The target is coenzyme PQQ synthesis protein D (PqqD) from Morganellaceae: MNEIKEKFFIKKKDVISTSLDEEEVILLDKKNDTYIGLIGAAKDIWTCNIEIISISKIVEELQIDNDVDLDNLKEAIYLLEKEGLIFEYTS

The starting binder is a nanobody (VHH): QLQLVESGGGLVQAGGSLRLSCTASGSADYMGWFRQGPGKEREFVAVIRLSDGTLYYVDSVKGRFTISRDNAKNTLYLQMNSLKSEDTAVYYCAAFPGRPVAIIYWGKGTRVTVSS

Structure prediction before any mutation:
Amino acid sequence: MNEIKEKFFIKKKDVISTSLDEEEVILLDKKNDTYIGLIGAAKDIWTCNIEIISISKIVEELQIDNDVDLDNLKEAIYLLEKEGLIFEYTS
Amino acid sequence: QLQLVESGGGLVQAGGSLRLSCTASGSADYMGWFRQGPGKEREFVAVIRLSDGTLYYVDSVKGRFTISRDNAKNTLYLQMNSLKSEDTAVYYCAAFPGRPVAIIYWGKGTRVTVSS
């Protein structure tokens, strides 16, 4: 039986972040000169004190206990990766 | 897709005032002003959350700058009072949706020069 492996991600380096307050984060992607705003679950993932990102670690850190918040977490990870702010961790 | 057009920049003496305007071609959830001084990175100045009118200011402009909006004209304003030489920058109007990850839309910028 094939085992489903959990994906791990790391944050893009050389990103300068500025917070509007504790509820908002604005990022500058120096490499591509692209400015991206983060709110909600994406902001929470970016600002939490986790170097290697996984669904299980973020669920534990953010105390996710319902399907709606879990779905928001999964969507935020997808969007962060799509925009090149996190990369799949392979060693 | 969203167009932002700034106006109102110019040359002003220290201690003076200036009002910037930004007209948007569509709607957004956040609108605001950023600036880029000579040899510096673009920095946040003031933002308004359009749904409830919440205002955000960088500390260096609090008490001197006021962001406001005319909803009927879809126009954002930045009233800049007590201007200082360090306020010299290109000022950019910005807009973005209230999505978890969103690309920020920018105007082309309007130059403000504060002379001493």

The site spans target strands carrying hydrophobic Leu20 and Ile26, acidic Asp21 and Glu24, and the stretch from Tyr35 to Leu38. Loop residues Glu23 and Ile39 and helical Leu79, Leu80 and Glu83 extend it. Numbering runs sequentially along each chain, without an antibody scheme.

All structures and outcomes here are computed, not measured, and may be mistaken. Each variant makes one swap in the current lead, the best binder so far, and is compared with it.

## Variant 1: position 54

Q: Binder Thr54 has no stable contact with the target. What does p.Thr54Lys do?

A: Computed binding goes up, and this variant becomes the current lead. Lys54 forms a salt bridge with target Asp21, while binder Tyr56 gains a hydrogen bond to target Glu24. A long, positively charged side chain plausibly suits this acidic patch.

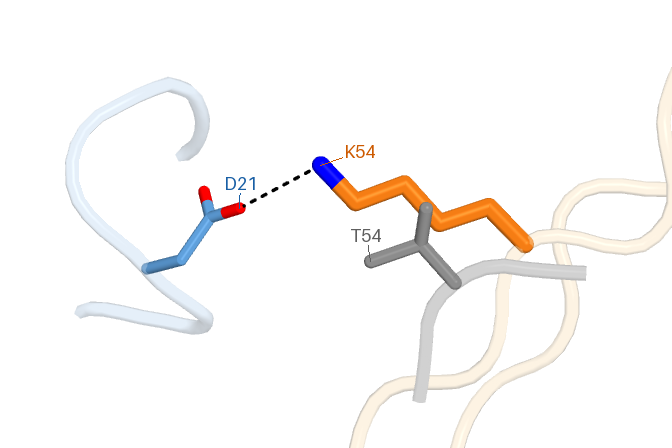
The p.Thr54Lys swap beside target Asp21, with the old side chain gray, the new one orange and the target blue. These views use one predicted model apiece and draw its polar contacts as dashes; the text goes by what most predictions agree on, which may be fewer bonds.

## Variant 2: position 30

Q: Binder Tyr30 lies against target Glu24 and hydrogen-bonds to it. How does p.Tyr30Thr fare?

A: Predicted affinity is lower, so Tyr30 stays. Threonine keeps the hydrogen bond but loses the packing. Binder Arg49 gains salt bridges to target Asp21 and Glu23, but binder Lys54 and Tyr56 let go of Asp21 and Glu24, respectively. Thinner coverage of Glu24 may be the cost.

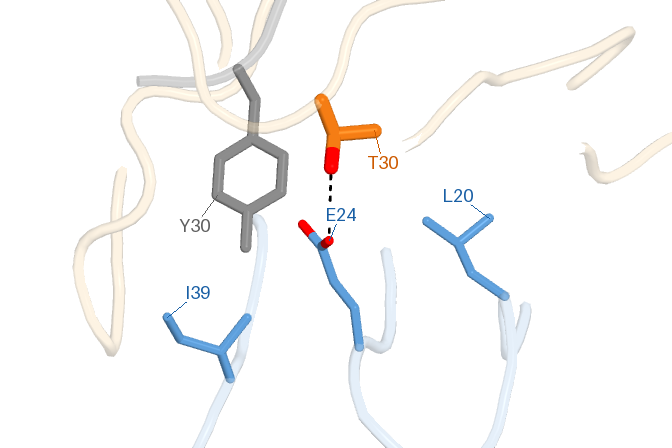
The p.Tyr30Thr swap with target Leu20, Glu24 and Ile39.

## Variant 3: position 30

Q: What if p.Tyr30Asn replaces the same ring, which rests on target Glu24, with a small amide?

A: Predicted binding is sharply reduced, and the swap is dropped. The modelled complex is too uncertain for its contacts to be read, so the structural cause remains open.

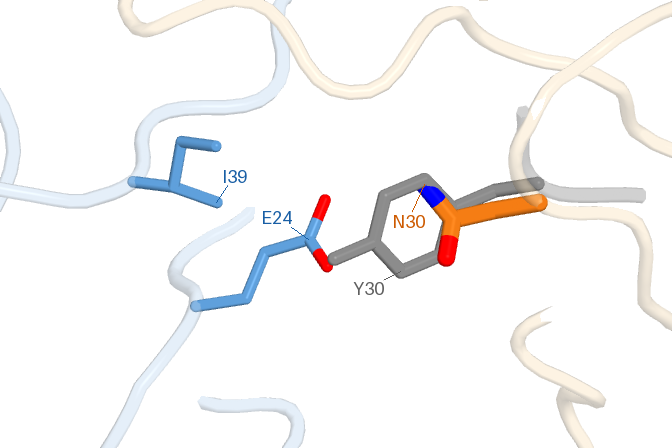
The p.Tyr30Asn swap with target Glu24 and Ile39.

## Variant 4: position 98

Q: Binder Gly98 only grazes target Ile39. What comes of adding a side chain with p.Gly98His?

A: Predicted binding is essentially unchanged, and Gly98 remains. His98 and binder Tyr30 both settle against Ile39, and binder Glu41 and Ile103 reach target Ile16 and Ile36, respectively. Binder Tyr56 loses its hold on target Glu24, so the gains and losses may cancel.

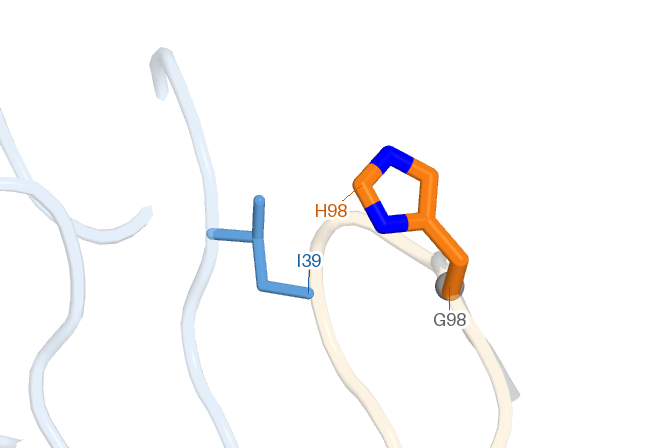
The p.Gly98His swap beside target Ile39.

## Variant 5: position 54

Q: Binder Lys54 pairs with target Asp21. What is the effect of p.Lys54Tyr?

A: The swap is computed to be unfavorable, and lysine stays. Tyrosine hardly reaches Asp21, and binder Tyr56 loses its contacts with target Glu24, although binder Phe96 now meets that residue. The bulky ring may unsettle its neighbors while offering little in place of the charge.

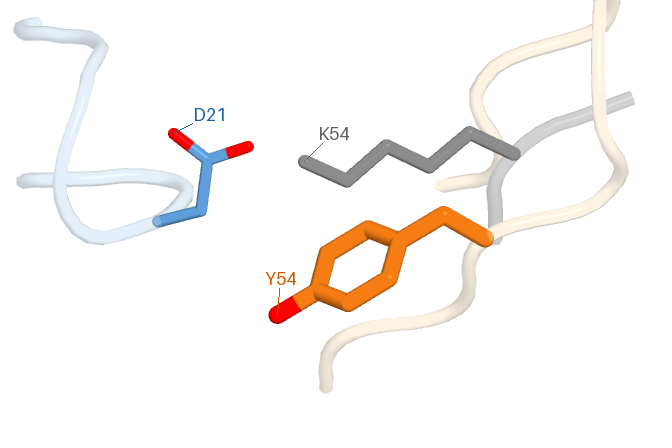
The p.Lys54Tyr swap beside target Asp21.

## Variant 6: position 96

Q: Binder Phe96 makes only glancing contact with target Ile26. What happens with p.Phe96Trp?

A: Predicted affinity is much higher, and Trp96 joins Lys54 in the current lead. Tryptophan sits against Ile26. Its larger ring system probably covers hydrophobic surface that phenylalanine can scarcely reach.

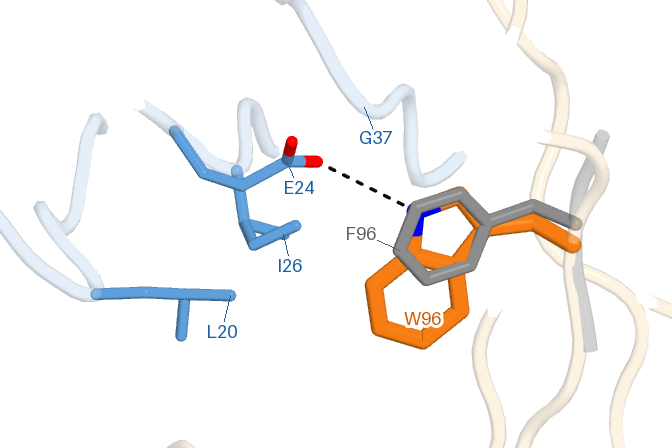
The p.Phe96Trp swap among target Leu20, Glu24, Ile26 and Gly37.

## Variant 7: position 54

Q: How does p.Lys54Val fare, replacing the binder lysine that forms a salt bridge with target Asp21?

A: Computed binding holds about level, and Lys54 is retained. Valine finds no lasting target contact, but binder Tyr56 gains a hydrogen bond to Asp21, which may compensate. The salt bridge thus appears dispensable in this setting.

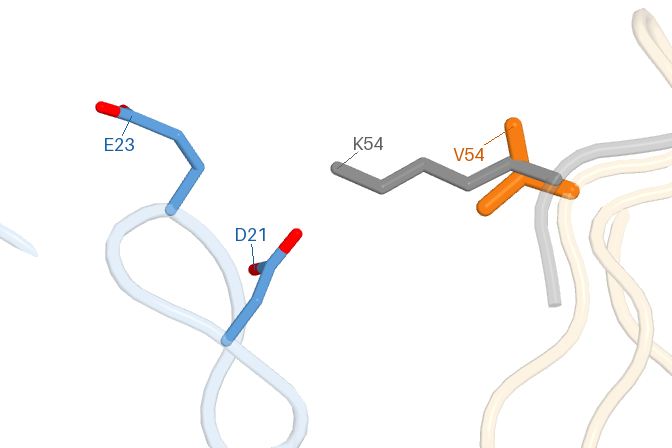
The p.Lys54Val swap with target Asp21 and Glu23.

## Variant 8: position 30

Q: Binder Tyr30 still rests on target Glu24 and hydrogen-bonds to it. What does p.Tyr30Asn do with binder Trp96 present?

A: Predicted binding is about the same, and the current lead stands. Asn30 merely brushes Glu24, while target Asp21 trades its salt bridge with binder Lys54 for a hydrogen bond with binder Tyr56. The same swap is very costly alongside Phe96, which suggests that Trp96 makes the interface less dependent on Tyr30.

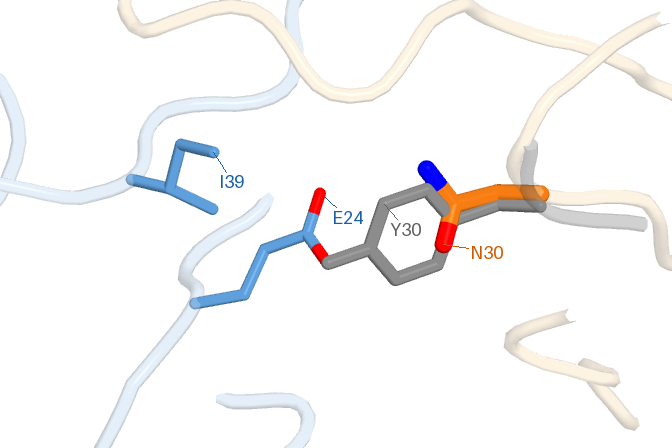
The p.Tyr30Asn swap near target Glu24 and Ile39.

## Variant 9: position 104

Q: Binder Ile104 nestles against target Ile26, Tyr35 and Ile36, and shares a backbone hydrogen bond with Tyr35. What follows from p.Ile104Ala?

A: Computed binding goes down steeply, so Ile104 stays. Alanine keeps both interactions with Tyr35 but loses Ile26 and Ile36, probably leaving a hydrophobic gap. New contacts from binder Phe34 to target Tyr35, and from binder Arg42 to target Leu28 and Asp33, do not make up for it.

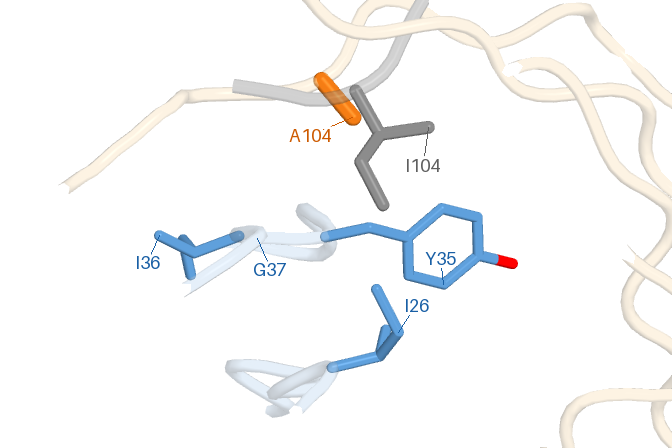
The p.Ile104Ala swap with target Ile26, Tyr35, Ile36 and Gly37.

## Variant 10: position 102

Q: Binder Ala102 makes a backbone hydrogen bond with target Gly37. What does p.Ala102Leu bring?

A: It is predicted to diminish binding greatly and is not kept. The backbone bond moves to target Ile39, and leucine lies against target Glu75, Ala76 and Leu79, while binder Pro100 loses Leu79. The larger side chain seems to push the binder loop out of its alignment with the target strand.

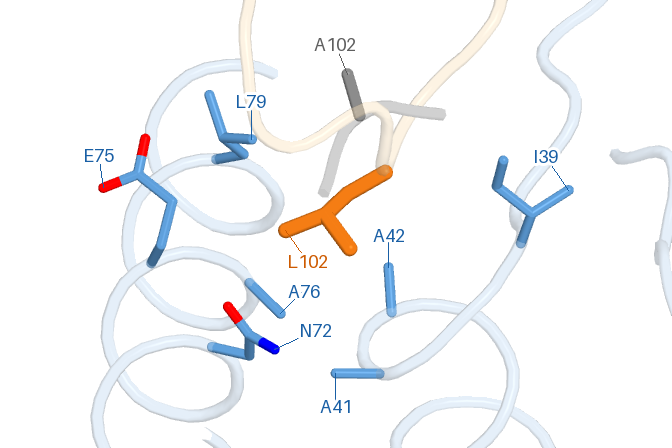
The p.Ala102Leu swap with target Ile39, Glu75, Ala76 and Leu79, the old binder overlaid on the new pose.

## Variant 11: position 30

Q: Binder Tyr30 offers target Glu24 both packing and a hydrogen bond. How does p.Tyr30Lys compare?

A: Predicted binding is improved, and the swap enters the current lead. Binder Lys30 forms a salt bridge with Glu24 and lies along both it and target Leu20. Lysine likely suits this mixed surface because its hydrocarbon stem supplies packing while its tip complements the acid.

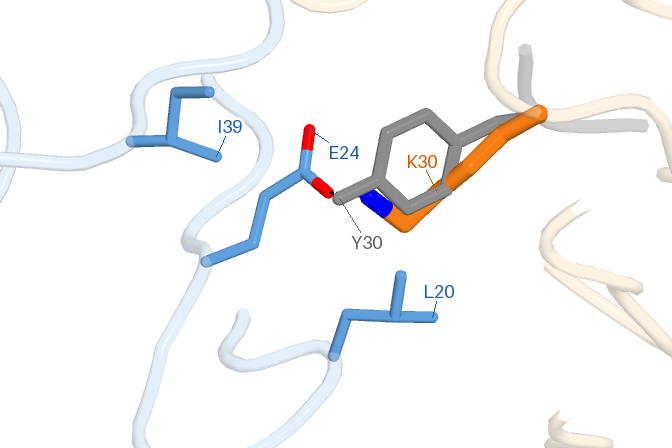
The p.Tyr30Lys swap with target Leu20, Glu24 and Ile39.

## Variant 12: position 102

Q: What about p.Ala102Met, which puts a long, flexible side chain where the binder backbone bonds to target Gly37?

A: Predicted affinity is far lower, and alanine remains. The Gly37 bond survives, so the contacts do not explain the drop. Taken with the leucine result, it suggests that there is little room for bulk here.

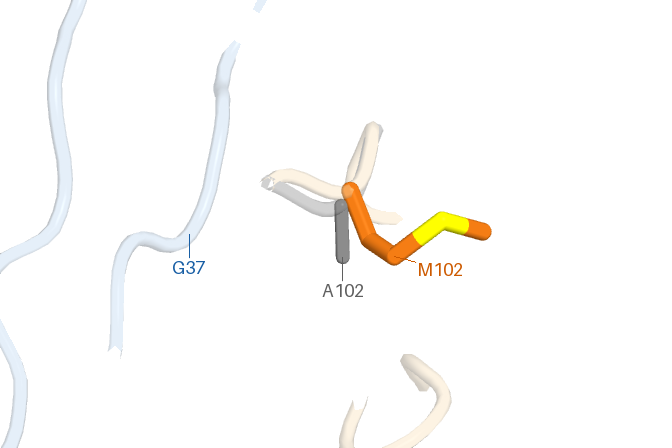
The p.Ala102Met swap beside target Gly37.

## Variant 13: position 56

Q: Binder Tyr56 touches target Leu20 and Asp21 and hydrogen-bonds to the latter. What does p.Tyr56Lys do?

A: Computed binding scarcely moves, and Tyr56 stays. Lysine keeps the Leu20 contact but loses Asp21, despite their opposite charges. Binder Trp96 gains packing against target Glu24, while binder Lys30 leaves Leu20. Extra positive charge near the acidic patch seems to bring no automatic benefit.

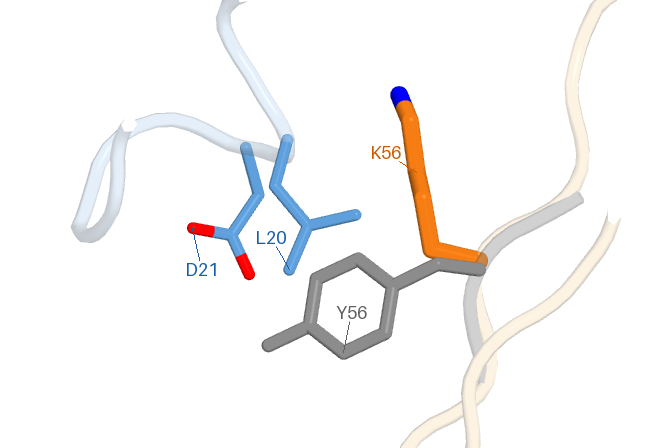
The p.Tyr56Lys swap with target Leu20 and Asp21.

## Variant 14: position 96

Q: In the current lead, Trp96 covers target Ile26 and hydrogen-bonds to target Glu24. What is the result of p.Trp96Arg?

A: Predicted binding is reduced, so tryptophan is kept. Arginine lies against Glu24, forms a salt bridge with it and bonds to the backbone of target Gly37, but gives up Ile26. Binder Lys30 gains salt bridges to target Asp21 and Glu23 while losing its packing with Leu20 and Glu24, and binder Val47 also loses Leu20. The added polar contacts apparently cannot replace the hydrophobic ones.

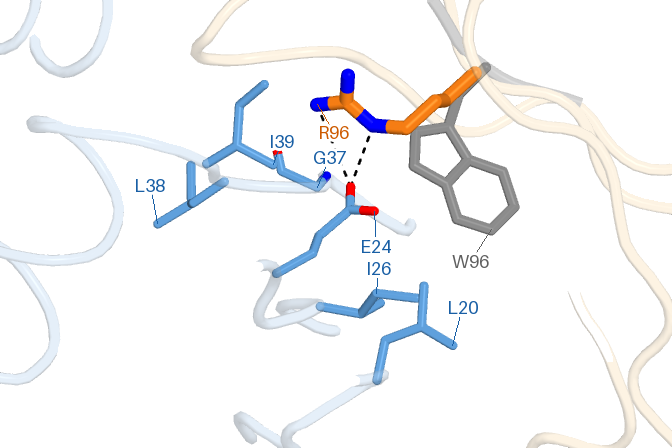
The p.Trp96Arg swap among target Leu20, Glu24, Ile26 and Gly37.

## Variant 15: position 102

Q: Binder Ala102 pairs with target Gly37 through the backbone. What happens when p.Ala102Ser adds a hydroxyl?

A: The swap is computed to be roughly neutral, and Ala102 stays. Serine preserves the Gly37 bond. Set beside leucine and methionine, it suggests that small size matters more here than hydrophobic character.

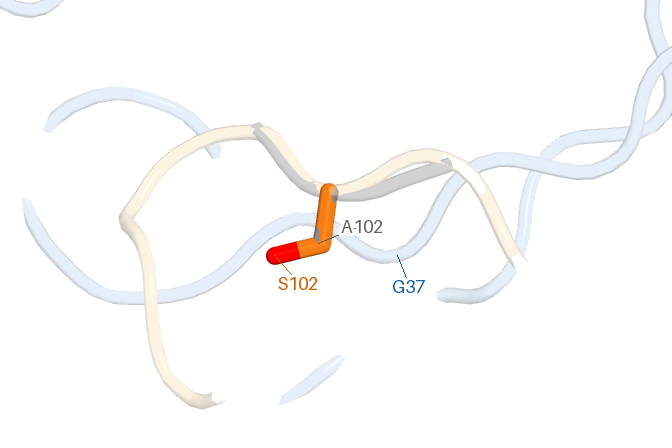
The p.Ala102Ser swap beside target Gly37.

## Variant 16: position 103

Q: Binder Ile103 leans on target Glu83. How does p.Ile103Val fare?

A: Predicted affinity is similar, leaving the current lead as it is. The shorter valine only skims target Thr34, Tyr35, Ile36 and Glu83, so isoleucine's closer contact with Glu83 probably contributes little.

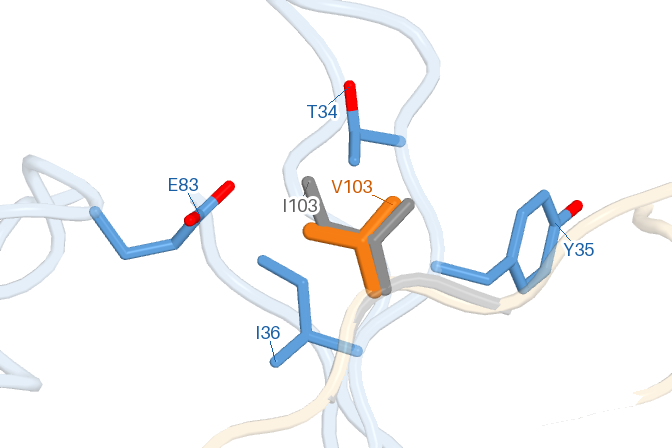
The p.Ile103Val swap with target Thr34, Tyr35, Ile36 and Glu83.

## Variant 17: position 98

Q: Binder Gly98 is just within reach of target Ile39. What does p.Gly98Ala change?

A: Computed binding stays about where it is, and glycine is retained. Alanine's contact with Ile39 is also faint, so the added methyl group seems neither to fill a pocket nor to clash.

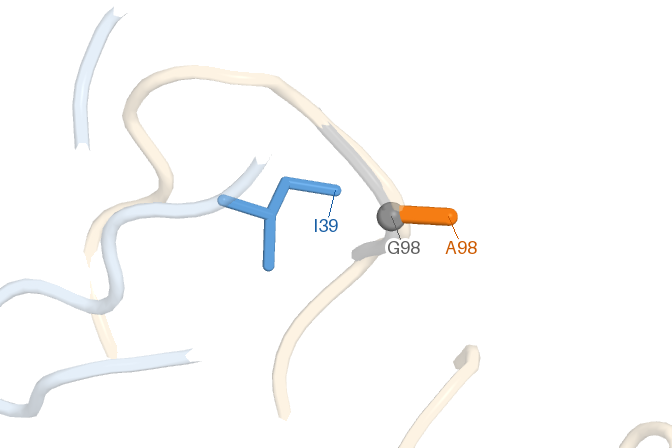
The p.Gly98Ala swap beside target Ile39.

## Variant 18: position 99

Q: Binder Arg99 lightly brushes target Gly37 and Ile39. What comes of p.Arg99His?

A: Predicted binding is effectively unchanged, and the swap is not carried forward. Histidine makes the same marginal contacts, suggesting that neither side chain bears much of the interface.

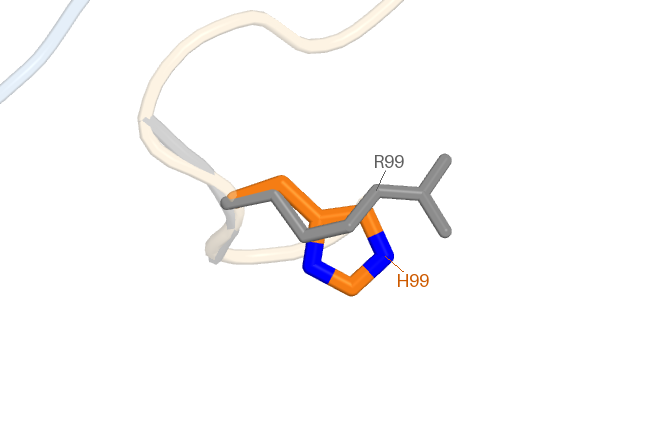
The p.Arg99His swap, with no target residue near enough to draw.

## The overall best design

The best design carries p.Tyr30Lys/p.Thr54Lys/p.Phe96Trp, and its predicted affinity is much higher than that of the starting binder.

Its sequence is: QLQLVESGGGLVQAGGSLRLSCTASGSADKMGWFRQGPGKEREFVAVIRLSDGKLYYVDSVKGRFTISRDNAKNTLYLQMNSLKSEDTAVYYCAAWPGRPVAIIYWGKGTRVTVSS

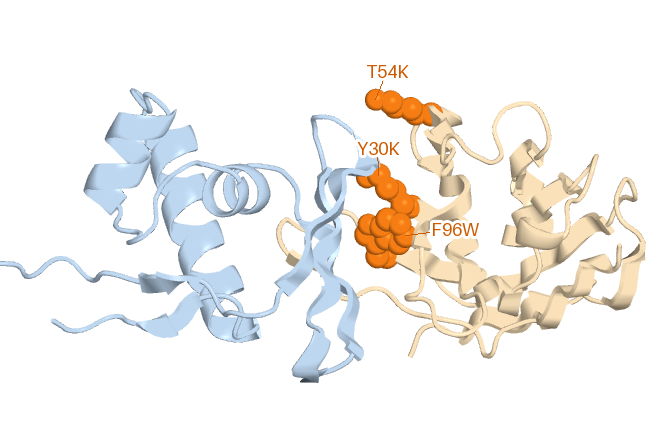
The whole final complex, with the target pale blue, the binder pale orange and the side chains that differ from the start as orange spheres.

## What this target wants

The predictions favor substantial hydrophobic side chains over target Ile26, namely tryptophan at binder position 96 and isoleucine at 104. They also favor a small residue at 102, alanine or serine, in the stretch where binder positions 100, 102 and 104 make backbone hydrogen bonds with target Ile39, Gly37 and Tyr35. Binder Val101 meets target Leu38, Leu79, Leu80 and Glu83, and binder Phe44 and Val47 cover target Leu20, though no variant tests these three.

At the target's acidic patch, the predictions favor lysine at binder position 30, which combines packing with a salt bridge to Glu24. Lysine also suits binder position 54, although valine does about as well with Trp96 present. Binder positions 56, 98, 99 and 103 tolerate the swaps tried.

The changes to avoid in the binder, by these predictions, are bulk at 102, trimming 104 to alanine, tyrosine at 54, short polar residues at 30 when Trp96 is absent, and trading the ring at 96 for arginine's charge.